# Reading the interface between a minibinder and an acetyltransferase

The target is the ribosomal protein S18-alanine N-acetyltransferase of *Vagococcus*, or possibly one domain of it. The binder is an 82-residue minibinder.

Target sequence: MMYEKIDLEDTSHRLLSEKLLELSEQAYPHGSPWNVSQFEQEWSLPYSHLWLAYDQQQVIGFLNIHVLADEAEVMNIAVLPSYRGQKVAQTLFKYSLDFCQSVEVSRMFLEVRVTNWSAKHLYQKVGFNVIGTRKQYYAHPTEDGEIMEIKLNKVKT

Starting binder: GRVHLEAYASRRRLEVTVEFAGEREHFTVAPGRVRRELIGNLVIRARLSRRDAYIISRKPEQPPHYFHLLADGERVSVDFDV

Structure prediction before any mutation:
Amino acid sequence: MMYEKIDLEDTSHRLLSEKLLELSEQAYPHGSPWNVSQFEQEWSLPYSHLWLAYDQQQVIGFLNIHVLADEAEVMNIAVLPSYRGQKVAQTLFKYSLDFCQSVEVSRMFLEVRVTNWSAKHLYQKVGFNVIGTRKQYYAHPTEDGEIMEIKLNKVKT
Amino acid sequence: GRVHLEAYASRRRLEVTVEFAGEREHFTVAPGRVRRELIGNLVIRARLSRRDAYIISRKPEQPPHYFHLLADGERVSVDFDV
Repeated sequence: MMYEKIDLEDTSHRLLSEKLLELSEQAYPHGSPWNVSQFEQEWSLPYSHLWLAYDQQQVIGFLNIHVLADEAEVMNIAVLPSYRGQKVAQTLFKYSLDFCQSVEVSRMFLEVRVTNWSAKHLYQKVGFNVIGTRKQYYAHPTEDGEIMEIKLNKVKT
Repeated sequence: GRVHLEAYASRRRLEVTVEFAGEREHFTVAPGRVRRELIGNLVIRARLSRRDAYIISRKPEQPPHYFHLLADGERVSVDFDV
């Protein structure tokens, strides 16, 4: 497995977006939540950051976050079903958290449906804790959401 | 649903007003800070830096809408659907 932070200013956004759409169609139970144009728009944002996981030349997973000031938020994470259980998502989080530490981010947030036990288990293994619940936050179907947070160690001065 | 968003950005503050789902919220962001506000199920993240401000509006599992202002007294007033 090889992991890479993508330089979004030095890559074809269209080709990248086509690859991530194809992966997301396979990884999400109901297909990709974003279309190719929405992925392209994301890569033009100055606060967007992206890591890819590779098996040789094949992209098998990705993690996309936003970093604003001292806070980060998970936007997308996906791993091909055939590569699950191999710590791909955990390793993607490790690289993203190392980056966040290096740029003095103090905490990262994410949101998850209350019934998504497997995702919550992964996030807890990474070090996220539930910090709140939002009633009827999700739609289609309507469902409560949980907000989870991981705090990063402060940089010594 | 329809969102109405107004914002004002200067070097000293970012003011944000959001109307959504029959609710209206107003908040201010200090320089170097981020605010995260919930209106219905719409999440607003807003940040003010020395030169500019970003406002990100997002519903769960949907792509965000985002707005960029220069921190020089710029104002925006927009309506959009989420």

The site spans target strands carrying hydrophobic L68 and M75 alongside acidic E71, E73 and E111. Target loops add W34, L45, Y47, Y137 and Y138, while R113 and R134 supply positive charge.

Every structure here is computed, and every verdict on binding comes from a prediction rather than a measurement. Each step makes one or two substitutions in the running best, initially the starting binder, and is compared with it.

## 1. Y66→N

Binder Y66 sits on a strand and rests against target Q41 and L45. With asparagine there, the design ranks far higher and becomes the running best. N66 still touches L45 and adds a hydrogen bond to target Y47, although binder V34 loses target L68. The gain probably owes more to removing an ill-fitting ring than to the new bond.

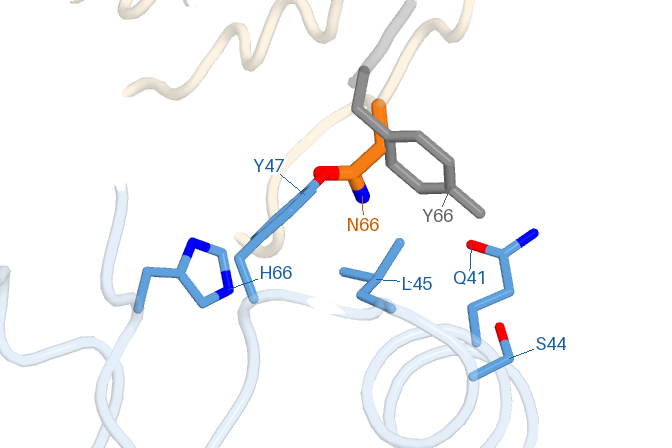
Binder Y66→N near target Q41, L45 and Y47, with the old side chain gray, the new one orange and target residues blue. In every panel, a dashed line is a polar contact in that particular model; the discussion ignores those that don't recur across predictions.

## 2. N66→F

Phenylalanine replaces the binder asparagine that touches target L45 and hydrogen-bonds to target Y47. The variant comes out far behind in the prediction, so N66 stays. F66 contacts both residues without the bond, and binder contacts around target L68 rearrange. Since tyrosine also fares poorly, this spot seems unsuited to a rigid, bulky ring.

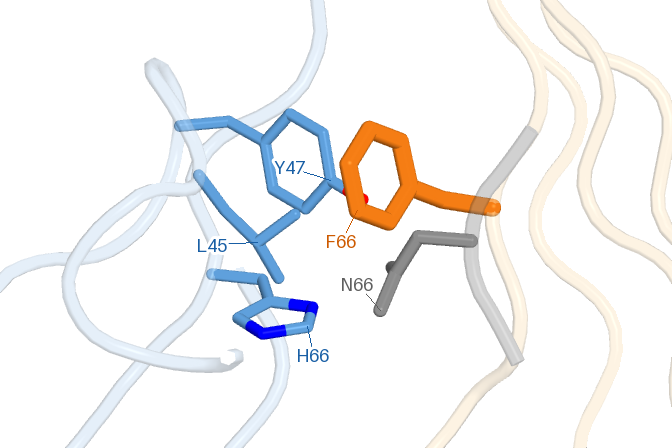
Binder N66→F beside target L45, Y47 and H66.

## 3. Q62→I

Binder Q62, in a loop, only grazes target W34. Isoleucine scores below the running best and is dropped. It too merely brushes W34, so the contacts do not explain the loss.

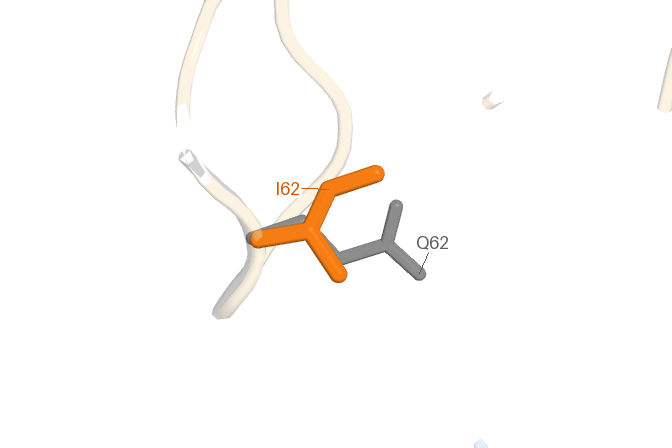
Binder Q62→I, with no target residue near enough to draw.

## 4. L38→Y

From its strand, binder L38 leans on target R134. The tyrosine variant ranks far lower, and leucine is retained. The prediction cannot place this binder reliably, so its new contacts are unknown. One possibility is that the longer, stiffer side chain does not fit the space leucine occupies.

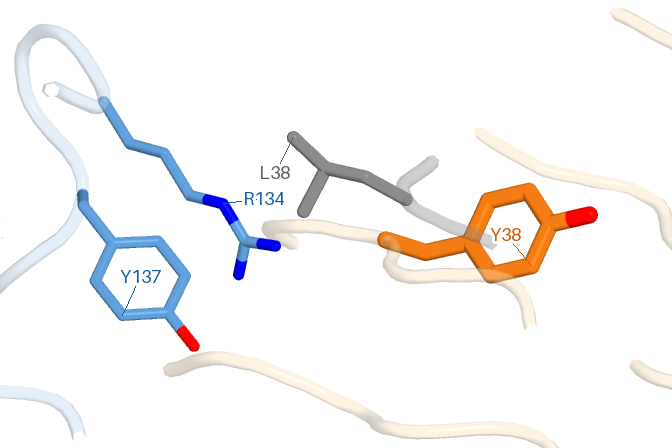
Binder L38→Y near target R134 and Y137, with the variant laid onto the earlier design's pose.

## 5. R47→Y

Binder R47, a strand residue, touches target A69. Tyrosine comes out ahead in the prediction and is carried forward. The new binder Y47 covers both target L68 and A69, and a ring plausibly suits this nonpolar patch better than a charged chain does. Among other shifts, binder V34 returns to target L68, and binder R58 gains a hydrogen bond to the backbone of target M75.

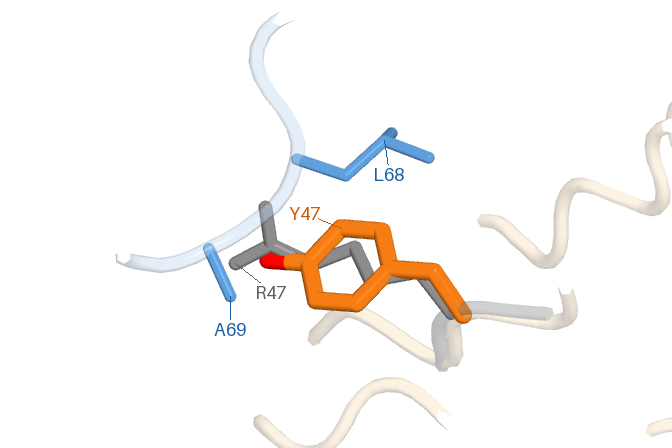
Binder R47→Y against target L68 and A69.

## 6. I44→V

Binder I44 lies on a strand and has no lasting contact with the target. Shortening it to valine leaves the ranking about level, and I44 stays. Valine makes no steady contact either, which probably explains the indifference.

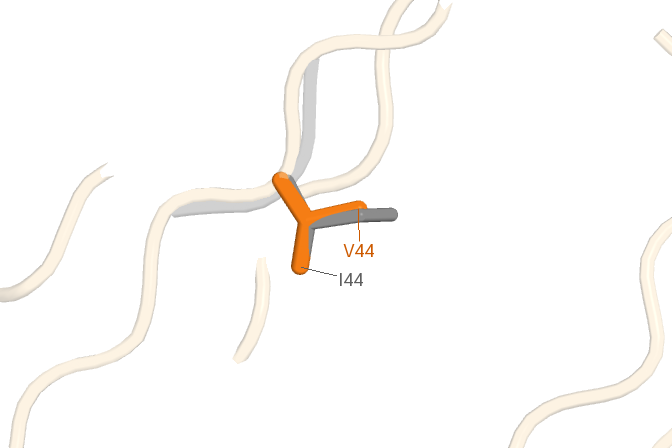
Binder I44→V, with no target residue in drawing range.

## 7. R58→K and V76→L

Binder R58 forms a salt bridge with target E73, and both touches target M75 and hydrogen-bonds to its backbone. Binder V76, on another strand, has no regular target partner. The pair scores about even with the running best and is not kept. K58 retains only the M75 packing, while L76 remains unengaged, suggesting that arginine's polar contacts are dispensable.

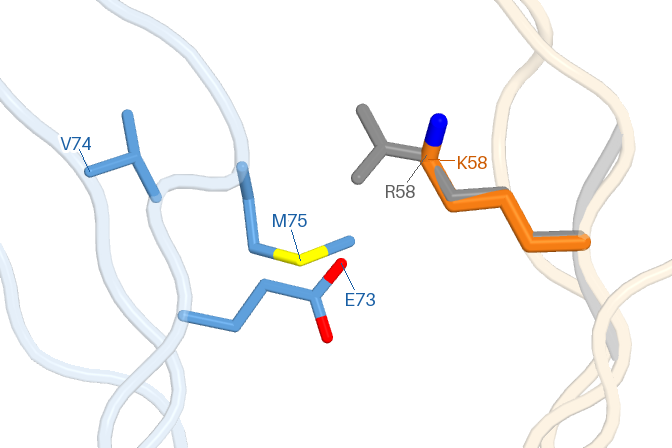
Binder R58→K near target E73, V74 and M75.

## 8. R58→E

This substitution reverses the charge of binder R58, the partner of target E73 and M75. The prediction is essentially unchanged, and arginine remains. E58 sits near the similarly charged E73, and binder R45 loses its salt bridge to E73 while gaining contact with target H66. Repulsion would ordinarily be costly, so charge pairing here appears to count for little.

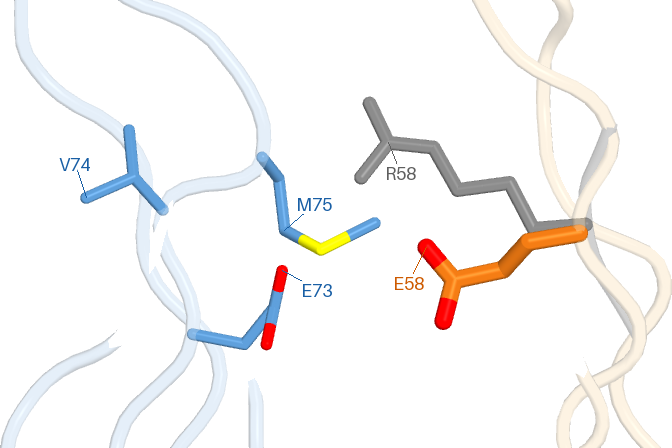
Binder R58→E beside target E73, V74 and M75.

## 9. V34→P and R58→N

Binder V34 rests on target L68, while binder R58 engages target E73 and M75. Together the substitutions rank lower, and neither is adopted. P34 touches target A69 and E71, N58 has no steady partner, and salt bridges from binder R36 to target E71 and binder R45 to target E73 disappear. Proline is the likelier culprit, since it disrupts strand hydrogen bonding and position 58 tolerates other changes, but it is not tested alone.

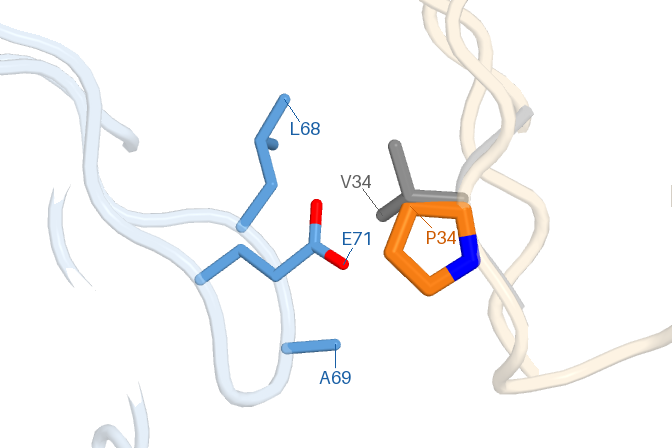
Binder V34→P near target L68, A69 and E71.

## 10. R45→T and P63→A

Binder R45 reaches from a strand to form a salt bridge with target E73, and binder P63 sits in a loop against target W34 and Q38. This variant scores above the running best and replaces it. T45 only skims target L68 and E73, A63 keeps proline's partners, and binder V34 adds target A69 and E71. A shorter strand residue or a more pliable loop may help the binder settle, but their effects cannot be separated.

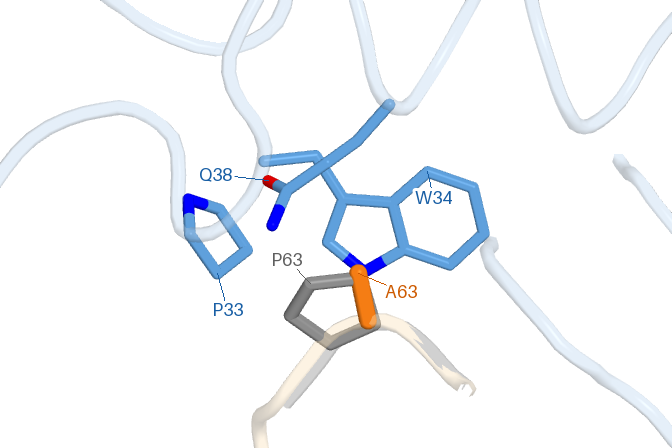
Binder P63→A beside target P33, W34 and Q38.

## 11. P60→A

In the same loop, binder P60 lies against target Y137 and Y138. Alanine ranks about the same, so proline stays. A60 touches both rings, though binder N41 loses its hydrogen bond to the Y137 backbone. A small nonpolar side chain seems sufficient here.

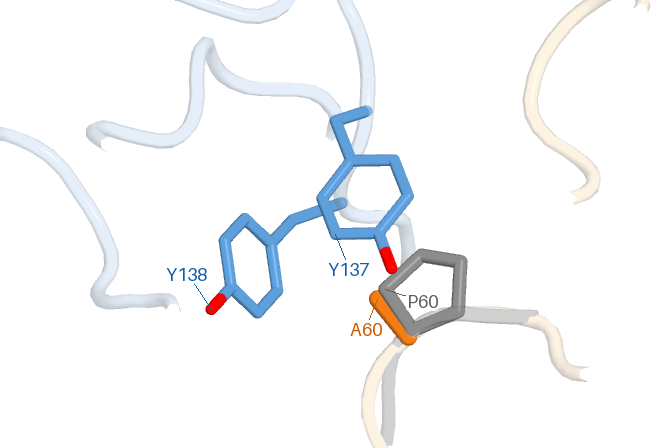
Binder P60→A against target Y137 and Y138.

## 12. G32→F

Binder G32, on a strand, makes only glancing contact with target A69. Phenylalanine makes no clear difference to the prediction and is not kept. Despite its size, it scarcely reaches A69 either, so the added hydrophobic surface probably goes unused.

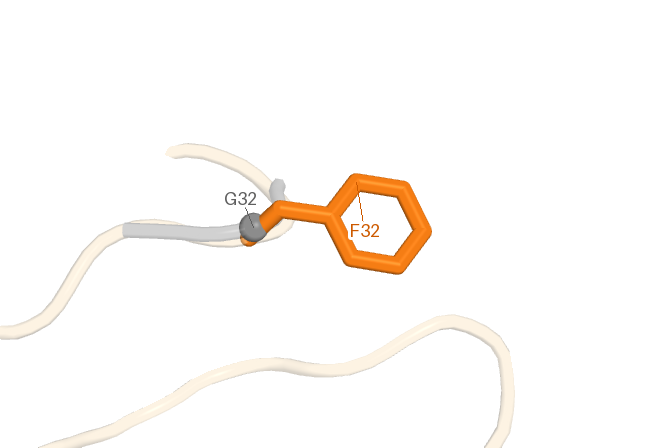
Binder G32→F, with no target residue close enough to show.

## 13. S10→D and R58→K

Binder S10 is a strand residue without a steady target contact, whereas binder R58 meets target E73 and M75. The variant finishes roughly level, leaving the running best in place. D10 finds no partner, and K58 forms salt bridges with target E73 and E111 but gives up M75. Again, the details at position 58 seem to matter little.

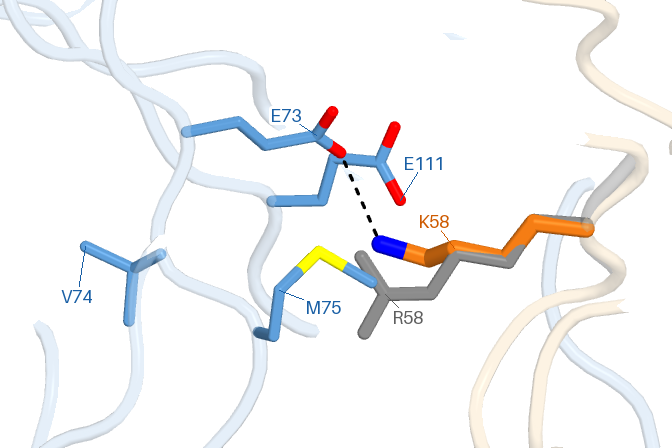
Binder R58→K among target E73, V74, M75 and E111.

## 14. N41→S and E61→L

Both positions are in binder loops. N41 touches target Y137 and hydrogen-bonds to its backbone, while E61 touches target Y138 and forms a salt bridge with target R113. The pair comes out behind in the prediction and is discarded.

S41 preserves asparagine's contacts, but L61 keeps only Y138. Elsewhere, binder V34 loses its contacts as binder R33 engages target L68, E71 and E73. The missing R113 bridge is a plausible cause, though neither substitution is isolated.

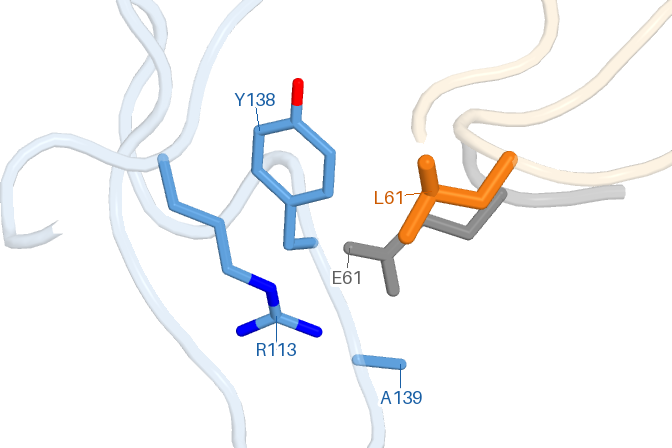
Binder E61→L near target R113, Y138 and A139.

## 15. Y47→L and N66→V

Binder Y47 covers target L68 and A69, and binder N66 touches target L45 and hydrogen-bonds to the target's own Y47. The double substitution ranks lower and is set aside. L47 keeps only L68, and V66 only L45. Binder R58 and P64 also lose contacts with target M75, although R58 gains a bridge to target E111. Reduced coverage at 47, a poor fit for branched valine at 66, or both could be responsible.

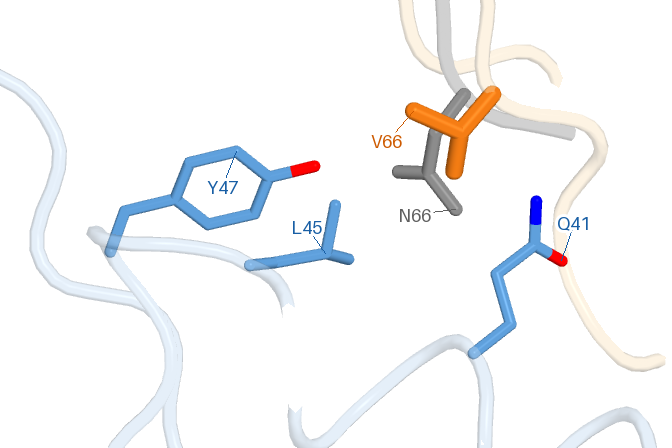
Binder N66→V beside target Q41, L45 and Y47.

## 16. P60→R and E61→D

Binder P60 rests on target Y137 and Y138, and its neighbor E61 pairs with target R113 while touching Y138. The result scores below the running best, so both originals stay. The new residues keep those ring contacts, but D61 lacks the salt bridge. Binder N41 loses its bond to target Y137, and binder V34 leaves target L68. Aspartate may be too short to reach R113, although the added positive charge at 60 could also interfere.

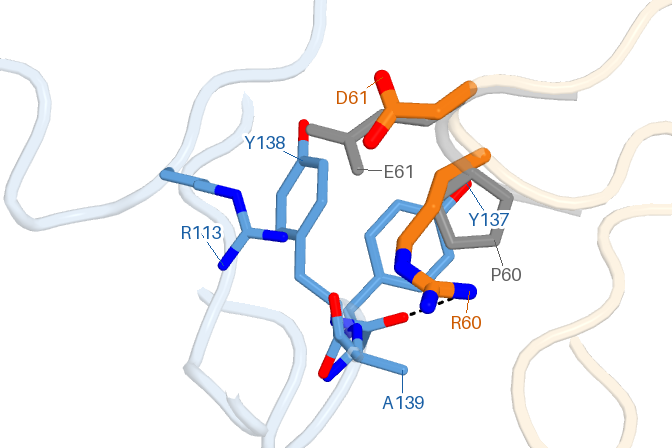
Binder P60→R and E61→D near target R113, Y137, Y138 and A139.

## 17. Y47→F

This substitution removes the hydroxyl from binder Y47, which lies over target L68 and A69. The two designs rank about equally, and tyrosine is retained. F47 keeps both contacts, though binder V34 loses L68. The benefit in step 5 therefore seems to come from the ring, with little help from the hydroxyl.

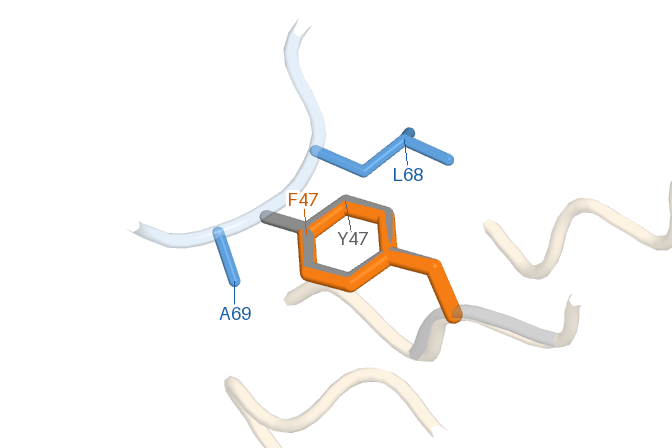
Binder Y47→F against target L68 and A69.

## 18. A63→L

Binder A63 nestles against target W34 and Q38. Leucine falls behind in the prediction and is not carried forward. It touches the same residues, but neighboring binder P64 loses contact with W34. The larger side chain may hold the loop away from the tryptophan.

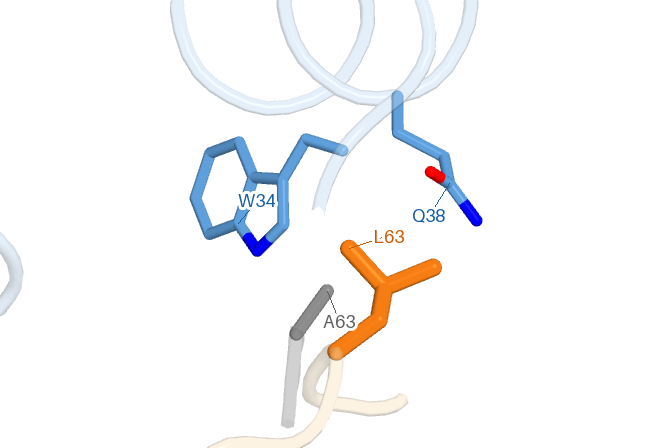
Binder A63→L beside target W34 and Q38.

## 19. N66→M

Methionine takes the place of binder N66, which contacts target L45 and hydrogen-bonds to target Y47. It scores about level, and asparagine stays. M66 touches target Q41 and L45 without the hydrogen bond. That bond thus appears optional, and a flexible chain seems to fit where an aromatic ring does not.

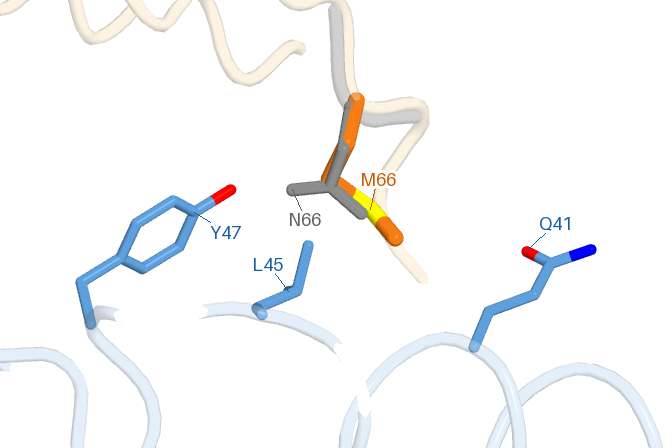
Binder N66→M near target Q41, L45 and Y47.

## The overall best design

The design from step 10 is the overall best and ranks far higher than the start in predicted binding. It carries Y66→N, R47→Y, R45→T and P63→A, and its interface is modelled with confidence.

Final binder: GRVHLEAYASRRRLEVTVEFAGEREHFTVAPGRVRRELIGNLVITAYLSRRDAYIISRKPEQAPHNFHLLADGERVSVDFDV

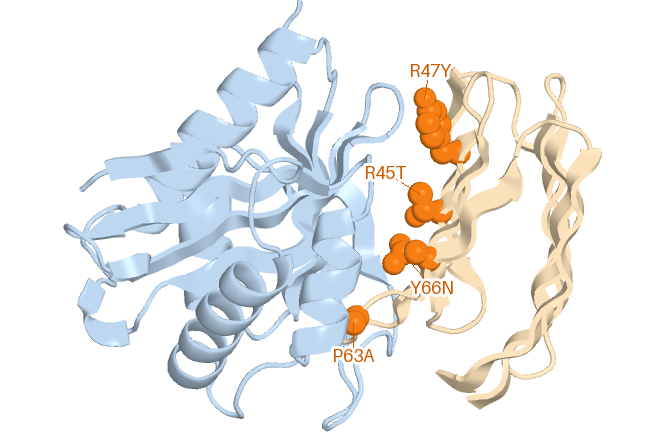
The whole final complex, with the target pale blue, the binder pale orange and side chains that differ from the start shown as orange spheres.

## What this target wants from a binder

The predictions favor side chains whose shapes match the target's nonpolar patches. Beside target L45 and Y47, binder position 66 does well with compact asparagine or flexible methionine, and much worse with tyrosine or phenylalanine. Over target L68 and A69, by contrast, either of those rings suits binder position 47. Against target W34, alanine is preferred to leucine at binder position 63, next to P64. Near target R134, leucine is strongly preferred to tyrosine at binder position 38.

Binder N41, V43, P60 and E61 cover the patch formed by target Y137 and Y138, with alanine also tolerated at 60. Glutamate at 61 looks worth keeping for its reach to target R113, and proline at binder position 34 looks worth avoiding, though both inferences rest on paired substitutions. Glutamine is favored over isoleucine at binder position 62, for unclear reasons.

Salt bridges to target E73 seem to earn little: binder position 58 tolerates even a charge reversal, and the best design does without R45. The predictions favor attending first to size and shape at binder positions 38, 47, 63 and 66.